User: What surface does my 88-residue minibinder cover on its target, a cupin type-2 domain-containing protein?

Target: MVSLQSLDDLEGEPHAELFPGEEPQTIRLSLDEGEEIAPHQHPDRQIVFHQLSGAVDVTLGEETYELSPGDVARFDGDQYVSPKARSDSEALLVLAPREE

Starting binder: GKSMVEVRIYLSNGKELPDFENMTFEEFMEILKESEDFEKGLDFVKVEFEENGKKYRRYFPVPNYYSEDEMKEIFEEIRELYKELKKR

In silico complex, binder last:
Amino acid sequence: MVSLQSLDDLEGEPHAELFPGEEPQTIRLSLDEGEEIAPHQHPDRQIVFHQLSGAVDVTLGEETYELSPGDVARFDGDQYVSPKARSDSEALLVLAPREE
Amino acid sequence: GKSMVEVRIYLSNGKELPDFENMTFEEFMEILKESEDFEKGLDFVKVEFEENGKKYRRYFPVPNYYSEDEMKEIFEEIRELYKELKKR
């Protein structure tokens, strides 16, 4: 059995869940130019952040990384993360359970 | 300029926070505790305003796993932004 979801069919900002209630938690992040999410944590998660369109500055703790379409970042969810869109942006986030 | 800036504050389900100017932290938390998204772990407070015909949004995550002190800090950050926007 497969769960299949088109990103364009989702509703919700800044987060839209693709497969509610299923692991791994999978989220479409949508931010219009200049929008940001204040720093926050995802405890006990490893995060894969796949930038799909637009550019986003992702601040992790004290460091900021610019993600462009096609970039993939992986980081510990125990860090404080804060994305800020440089342009209208979409990204796919996978919040995987921590193996250890 | 002399434009009327309307500031609106919402949860992710579209529920507007009423009379935010006079809202206490306790009232804020009571509203959050009724949110399905907050109960599940994380909701967002969306601060939406319009300036010179352009819409702007700022998102404040409100996780249910934050301490009372952390939630108070978030509430105060939202309130400071609200006051700043209402001045202009």
């Amino acid at each position: 059995m497969v769960s299949l979801q088109s990103l364009d069919d989702l509703e919700g900002e800044p987060h839209a869940e693709l497969f509610p209630g299923e692991e791994p938690q999978t989220i479409r992040l949508s931010l219009d130019e200049g929008e940001e999410i204040a720093p926050h944590q995802h405890p006990d998660r490893q995060i894969v952040f796949h930038q799909l369109s637009g550019a986003v500055d992702v601040t992790l703790g004290e460091e900021t990384y610019e993600l462009s379409p096609g970039d993939v970042a992986r980081f510990d969810g125990d860090q404080y993360v804060s994305p800020k869109a440089r342009s209208d942006s979409e990204a796919l986030l996978v919040l995987a359970p921590r193996e250890e | 300029g002399k434009s009327m800036v309307e500031v609106r504050i919402y949860l992710s389900n579209g529920k507007e926070l009423p009379d935010f100017e006079n809202m206490t932290f306790e009232e804020f938390m009571e509203i959050l505790k009724e949110s399905e998204d907050f109960e599940k772990g994380l909701d967002f407070v969306k601060v939406e305003f319009e300036e010179n015909g352009k819409k702007y949004r700022r998102y404040f995550p409100v996780p249910n796993y934050y301490s009372e002190d952390e939630m108070k800090e978030i509430f105060e950050e939202i309130r400071e932004l609200y006051k700043e926007l209402k001045k202009r």

Reply: Mainly a strand edge and its neighboring loops. In the binder's third strand, Y59 pairs its backbone with target E36 and A38, while R57 and R58 form salt bridges to acidic residues. Binder F44 rests against target P14, H15 and I37. All structures and outcomes here are computed, and none is confirmed by experiment.

User: Call the running best the template. The first trial is L42K/R58K/Y59W/Y66K. On the target, loop residues L42 and Y66 respectively graze H15 and H42 and hydrogen-bond to Q41. Binder R58 pairs with target E36, and Y59 contacts target E13, P14, L31, E35 and I37. Is this worth synthesizing for tighter binding?

Reply: Likely yes: predicted binding improves, making this the template. W59 keeps the backbone pairing, contacts target E13, P14, E36 and I37, and hydrogen-bonds to E35. K58 touches target E36 and A38 without a salt bridge, while K42 and K66 have no lasting contacts. The larger ring may help, but no replacement can be credited individually.

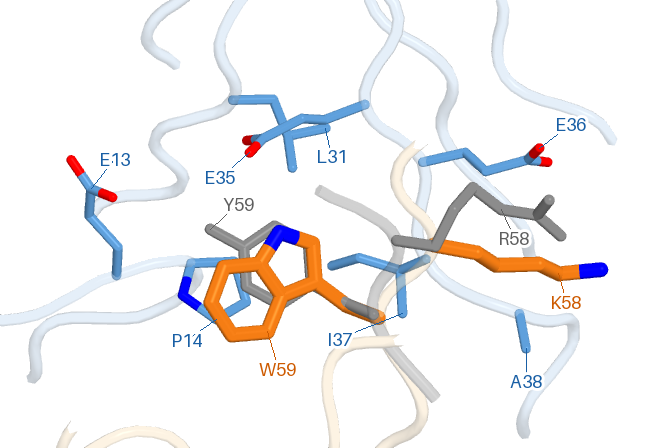
Y59W and R58K near target E13, P14 and E35 to A38, with old side chains gray, new ones orange and target residues blue. Only one of the repeated predictions is pictured each time, with dashes for its possible hydrogen bonds; the description keeps to bonds found in a majority of the models.

User: In the third strand, F60 lies against target A38. Would F60L make a stronger or weaker binder?

Reply: Weaker, by prediction. Leucine only grazes A38, suggesting that the flat ring reaches this small side chain better.

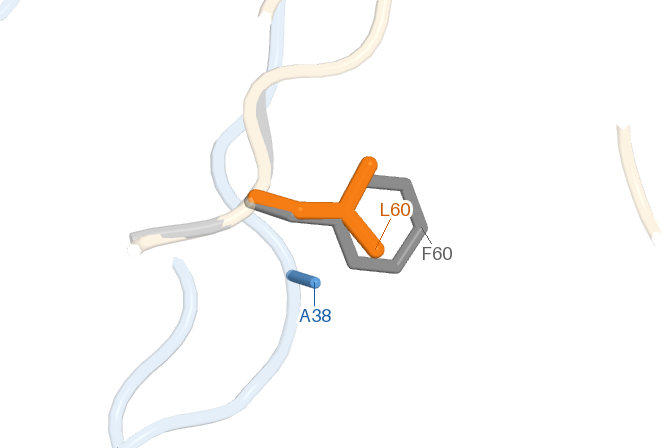
F60L beside target A38.

User: Loop residue V5 has no regular target contact. Would V5K beat the template?

Reply: Probably not; they are predicted to be even, so the template stays. Lysine finds no partner either.

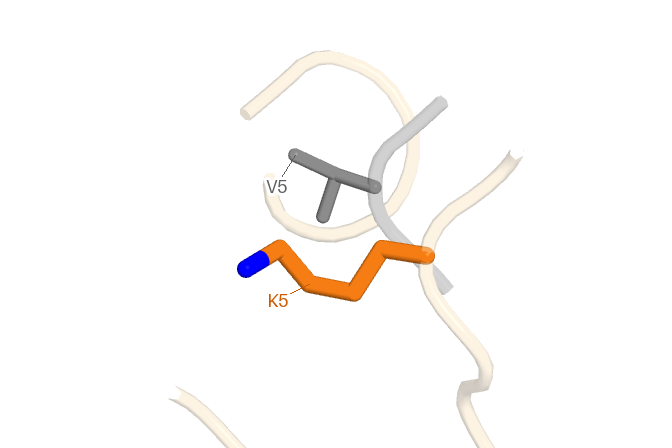
V5K, with no target residue close enough to draw.

User: Take F44W/K58L/F60Y/Y65I. F44 touches target P14, H15 and I37; K58 and F60 share target A38, with K58 also on E36; Y65 brushes target Q41 and P43. Would the complex be more or less stable?

Reply: Less stable, as modelled. W44 and Y60 keep their predecessors' contacts, L58 retains only target E36, and I65 disengages. This trial cannot apportion the blame.

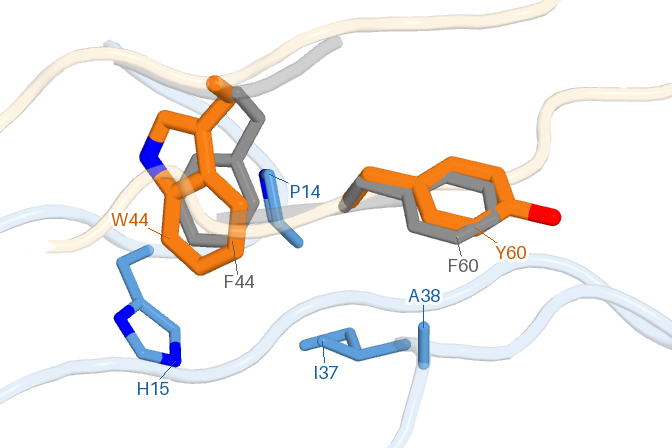
F44W and F60Y with target P14, H15, I37 and A38.

User: Sort S12R/K58N/P61D/Y65V into stronger, weaker or unchanged. Loop residue S12 grazes target E13, strand residue P61 sits on target I37 and H40, and K58 and Y65 are as before.

Reply: Predicted to be much weaker. No reliable bound arrangement emerges, so new contacts are unknown. Aspartate beside the hydrophobic I37 of an acidic target could be costly, though the other replacements may contribute.

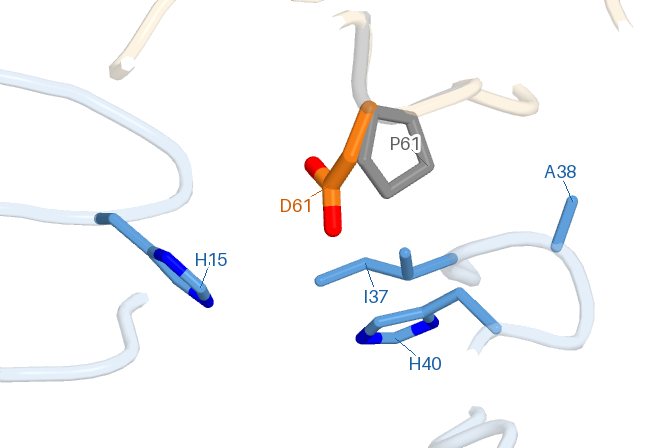
P61D laid onto the earlier design's pose, near target H15, I37, A38 and H40.

User: Loop residue P63 makes no consistent target contact. Is P63F worth making?

Reply: Likely yes; it is predicted to bind better and becomes the template. F63 settles against target H40 and H42, whose rings plausibly suit an aromatic partner. Binder N64 now hydrogen-bonds to the target's Q41 backbone and touches P43. Binder R57 gains a salt bridge to target E13 but loses a backbone bond to E36.

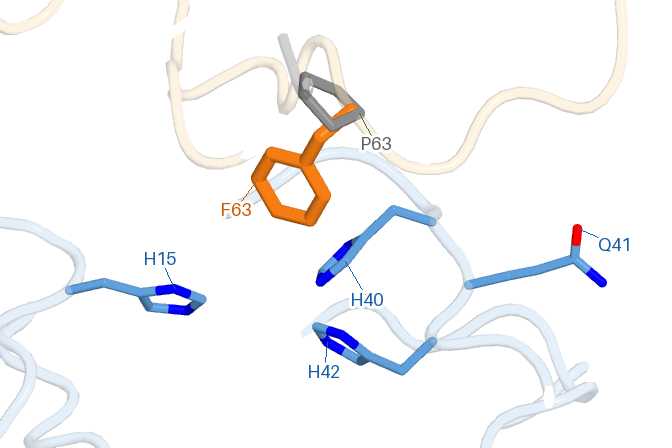
P63F with target H15, H40, Q41 and H42.

User: With F63 on those histidines, would you call F63L stronger or weaker?

Reply: Weaker in the prediction. Leucine holds neither histidine, and binder N64 leaves target P43. Hydrophobicity alone seems insufficient without the ring's reach and flat face.

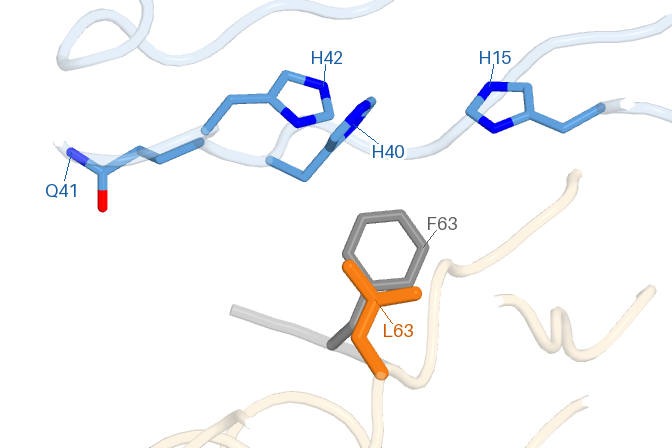
F63L with target H15, H40, Q41 and H42.

User: R57 forms salt bridges with target E13, D32 and E35. Would R57P outdo the template?

Reply: It is expected to fall short. Proline touches E35 but loses the salt bridges. It also lacks a backbone NH, which may suit the strand poorly.

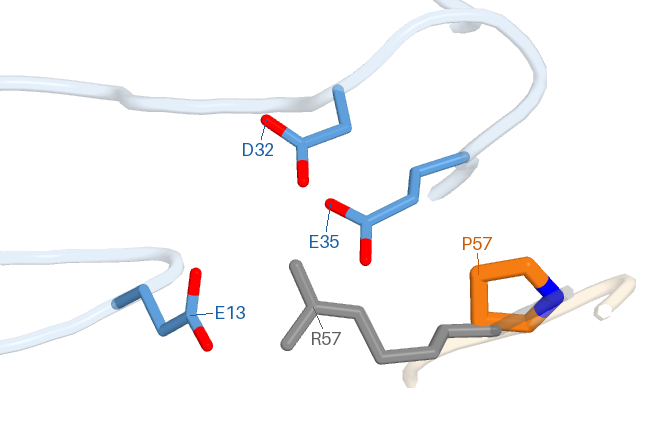
R57P near target E13, D32 and E35.

User: K46, in the binder's second strand, has no persistent target contact. Would K46Y make the complex more or less stable?

Reply: More stable, as computed, so it joins the template. Y46 has no persistent contact either, but binder Y56 now meets target G34, and R57 gains a backbone hydrogen bond to target E35. The effect may be indirect, through positioning of the neighboring strand.

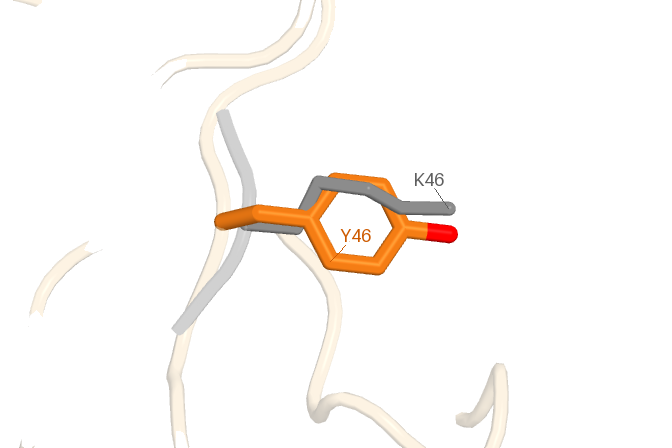
K46Y, with no target residue near enough to show.

User: In that second strand, F44 covers target P14, H15 and I37. Where does F44W alone belong: stronger, weaker or unchanged?

Reply: Weaker, by prediction. Tryptophan covers the same residues; binder R57 gains a backbone bond to target E36, while N64 loses target P43. The extra bulk might shift the fit, but the contacts give no clear explanation.

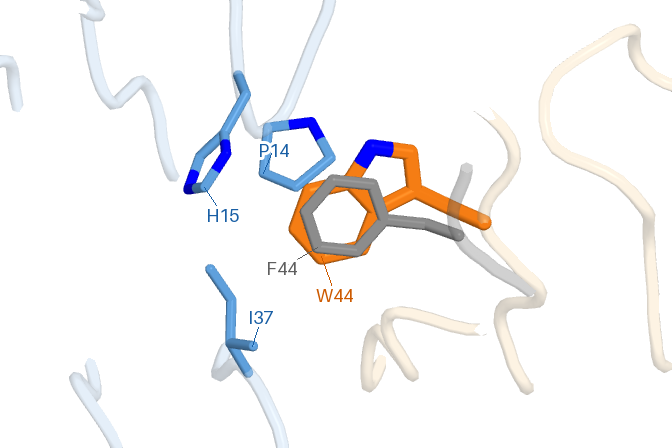
F44W against target P14, H15 and I37.

User: I9, in the binder's first strand, does not engage the target. Is I9V worth synthesizing?

Reply: Probably not; predicted binding looks unchanged, and I9 stays. Valine likewise remains outside the interface.

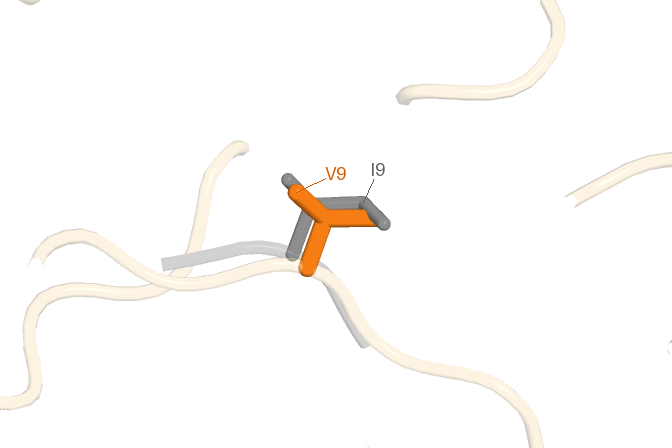
I9V, with no target residue within drawing range.

User: Neither loop residue Y65 nor E73, in the third helix, now has a steady target partner. Is Y65I/E73K stronger or weaker?

Reply: Predicted stronger, and both are carried forward. Neither new residue engages the target, and binder K58 loses target A38, so contacts do not explain the gain. Added positive charge might complement the acidic surface, but neither replacement is tested alone.

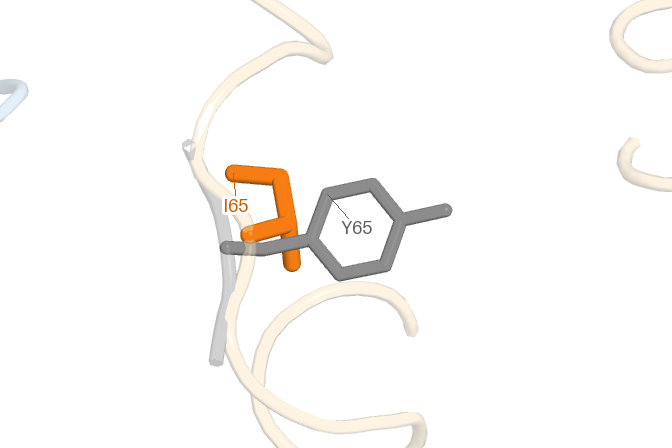
Y65I, with no target residue close enough to appear.

User: K58 touches target E36. W59 lies on target E13, P14 and I37 and pairs with the E36 and A38 backbone. Would K58N/W59R beat the template?

Reply: It is predicted to fall far short. The binder cannot be placed with confidence, leaving its contacts unknown. Losing the central ring is a plausible cause, although K58N may also matter.

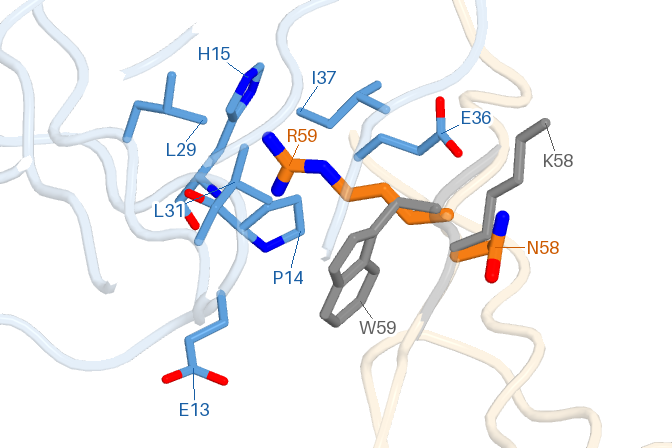
W59R and K58N laid onto the earlier design's pose, near target E13, P14, E36 and I37.

User: Starting from those same W59 contacts, would W59K alone give a more or less stable complex?

Reply: Far less stable, as modelled. Lysine keeps the backbone pairing, touches target P14, L31 and I37, and forms a salt bridge with E35. Binder Y46 and P61 gain contacts, but F63 loses target H42 and R57 loses its backbone bond to target E35. A charge pair apparently cannot replace a broad ring on this partly hydrophobic patch.

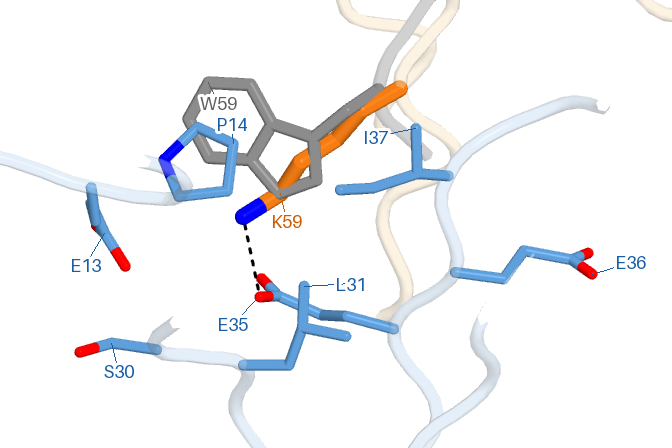
W59K among target E13, P14, L31, E35 and I37.

User: Classify S12G/K54Y/N64Y/K66L as stronger, weaker or unchanged. S12 grazes target E13, and strand residue K54 forms a salt bridge with target E33. N64 engages target Q41 and P43, which binder K66 only brushes.

Reply: Much weaker, by prediction. G12, Y54 and L66 have no lasting contacts, and Y64 merely skims target P43. The lost salt bridge and Q41 hydrogen bond are likely contributors, though their effects cannot be separated.

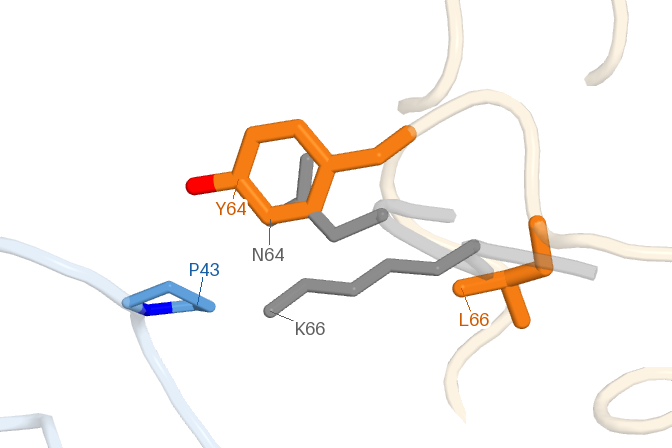
N64Y and K66L near target P43, with the old binder laid onto the new pose.

User: Consider F38Y/R57K/W59Y/N64S. Binder F38, in the second helix, lacks a target partner. R57 pairs with target E13, D32 and E35, while W59 and N64 sit as described. Is it worth making?

Reply: No, predicted binding is far worse. K57 touches target E35 without salt bridges, S64 only grazes target H40 and Q41, and binder Y38 stays unengaged. Y59 preserves the backbone pairing and similar packing, while F63 shifts from target H40 to H15. The lost polar contacts may matter, but no single cause is established.

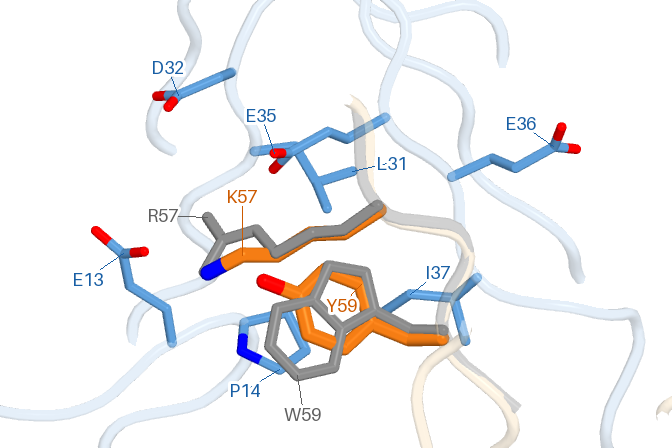
W59Y and R57K with target E13, P14, D32, E35 and I37.

User: I74, in the third helix, has no regular target contact. Would I74V beat the template?

Reply: Probably not; they are computed to be even, and I74 stays. Valine also lies off the interface, which likely explains the tie.

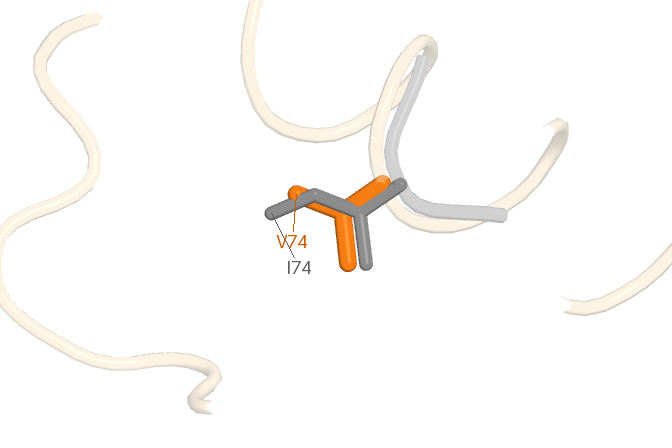
I74V, with no target residue near enough to draw.

User: Which design comes out best, and what does this target want?

Reply: The template carrying L42K/K46Y/R58K/Y59W/P63F/Y65I/Y66K/E73K is predicted to bind far better than the start, with a confidently modelled interface.

Its sequence: GKSMVEVRIYLSNGKELPDFENMTFEEFMEILKESEDFEKGKDFVYVEFEENGKKYRKWFPVFNIKSEDEMKKIFEEIRELYKELKKR

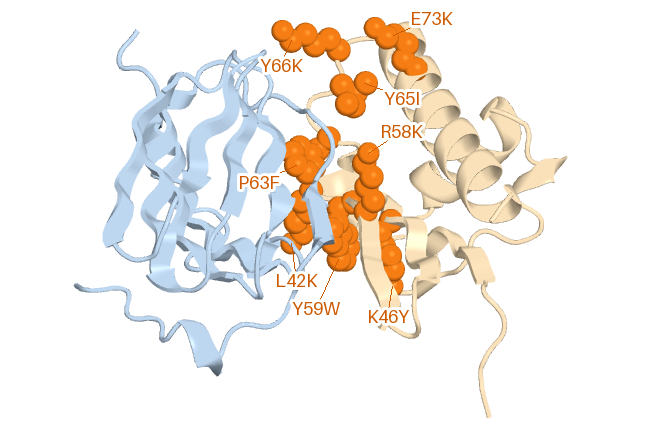
The final complex, with the target pale blue, the binder pale orange and side chains that differ from the start as orange spheres.

The predictions favor a binder strand paired with the backbone of target E36 and A38, supported by aromatic side chains. Binder W59 covers target E13, P14 and I37, and F44 covers target P14, H15 and I37. Binder F60 meets target A38, P61 meets target I37 and H40, and F63 reaches target H40 and H42.

Around that center, they favor binder R57 against the target's acidic E13, D32 and E35. Binder K54 by target E33 and N64 by target Q41 also look worth keeping, although their evidence, like that for P61, comes from combined replacements. Binder Y46 appears to help indirectly.

They argue against a charged side chain at binder position 59, leucine at 60 or 63, proline at 57, and enlarging F44 to tryptophan.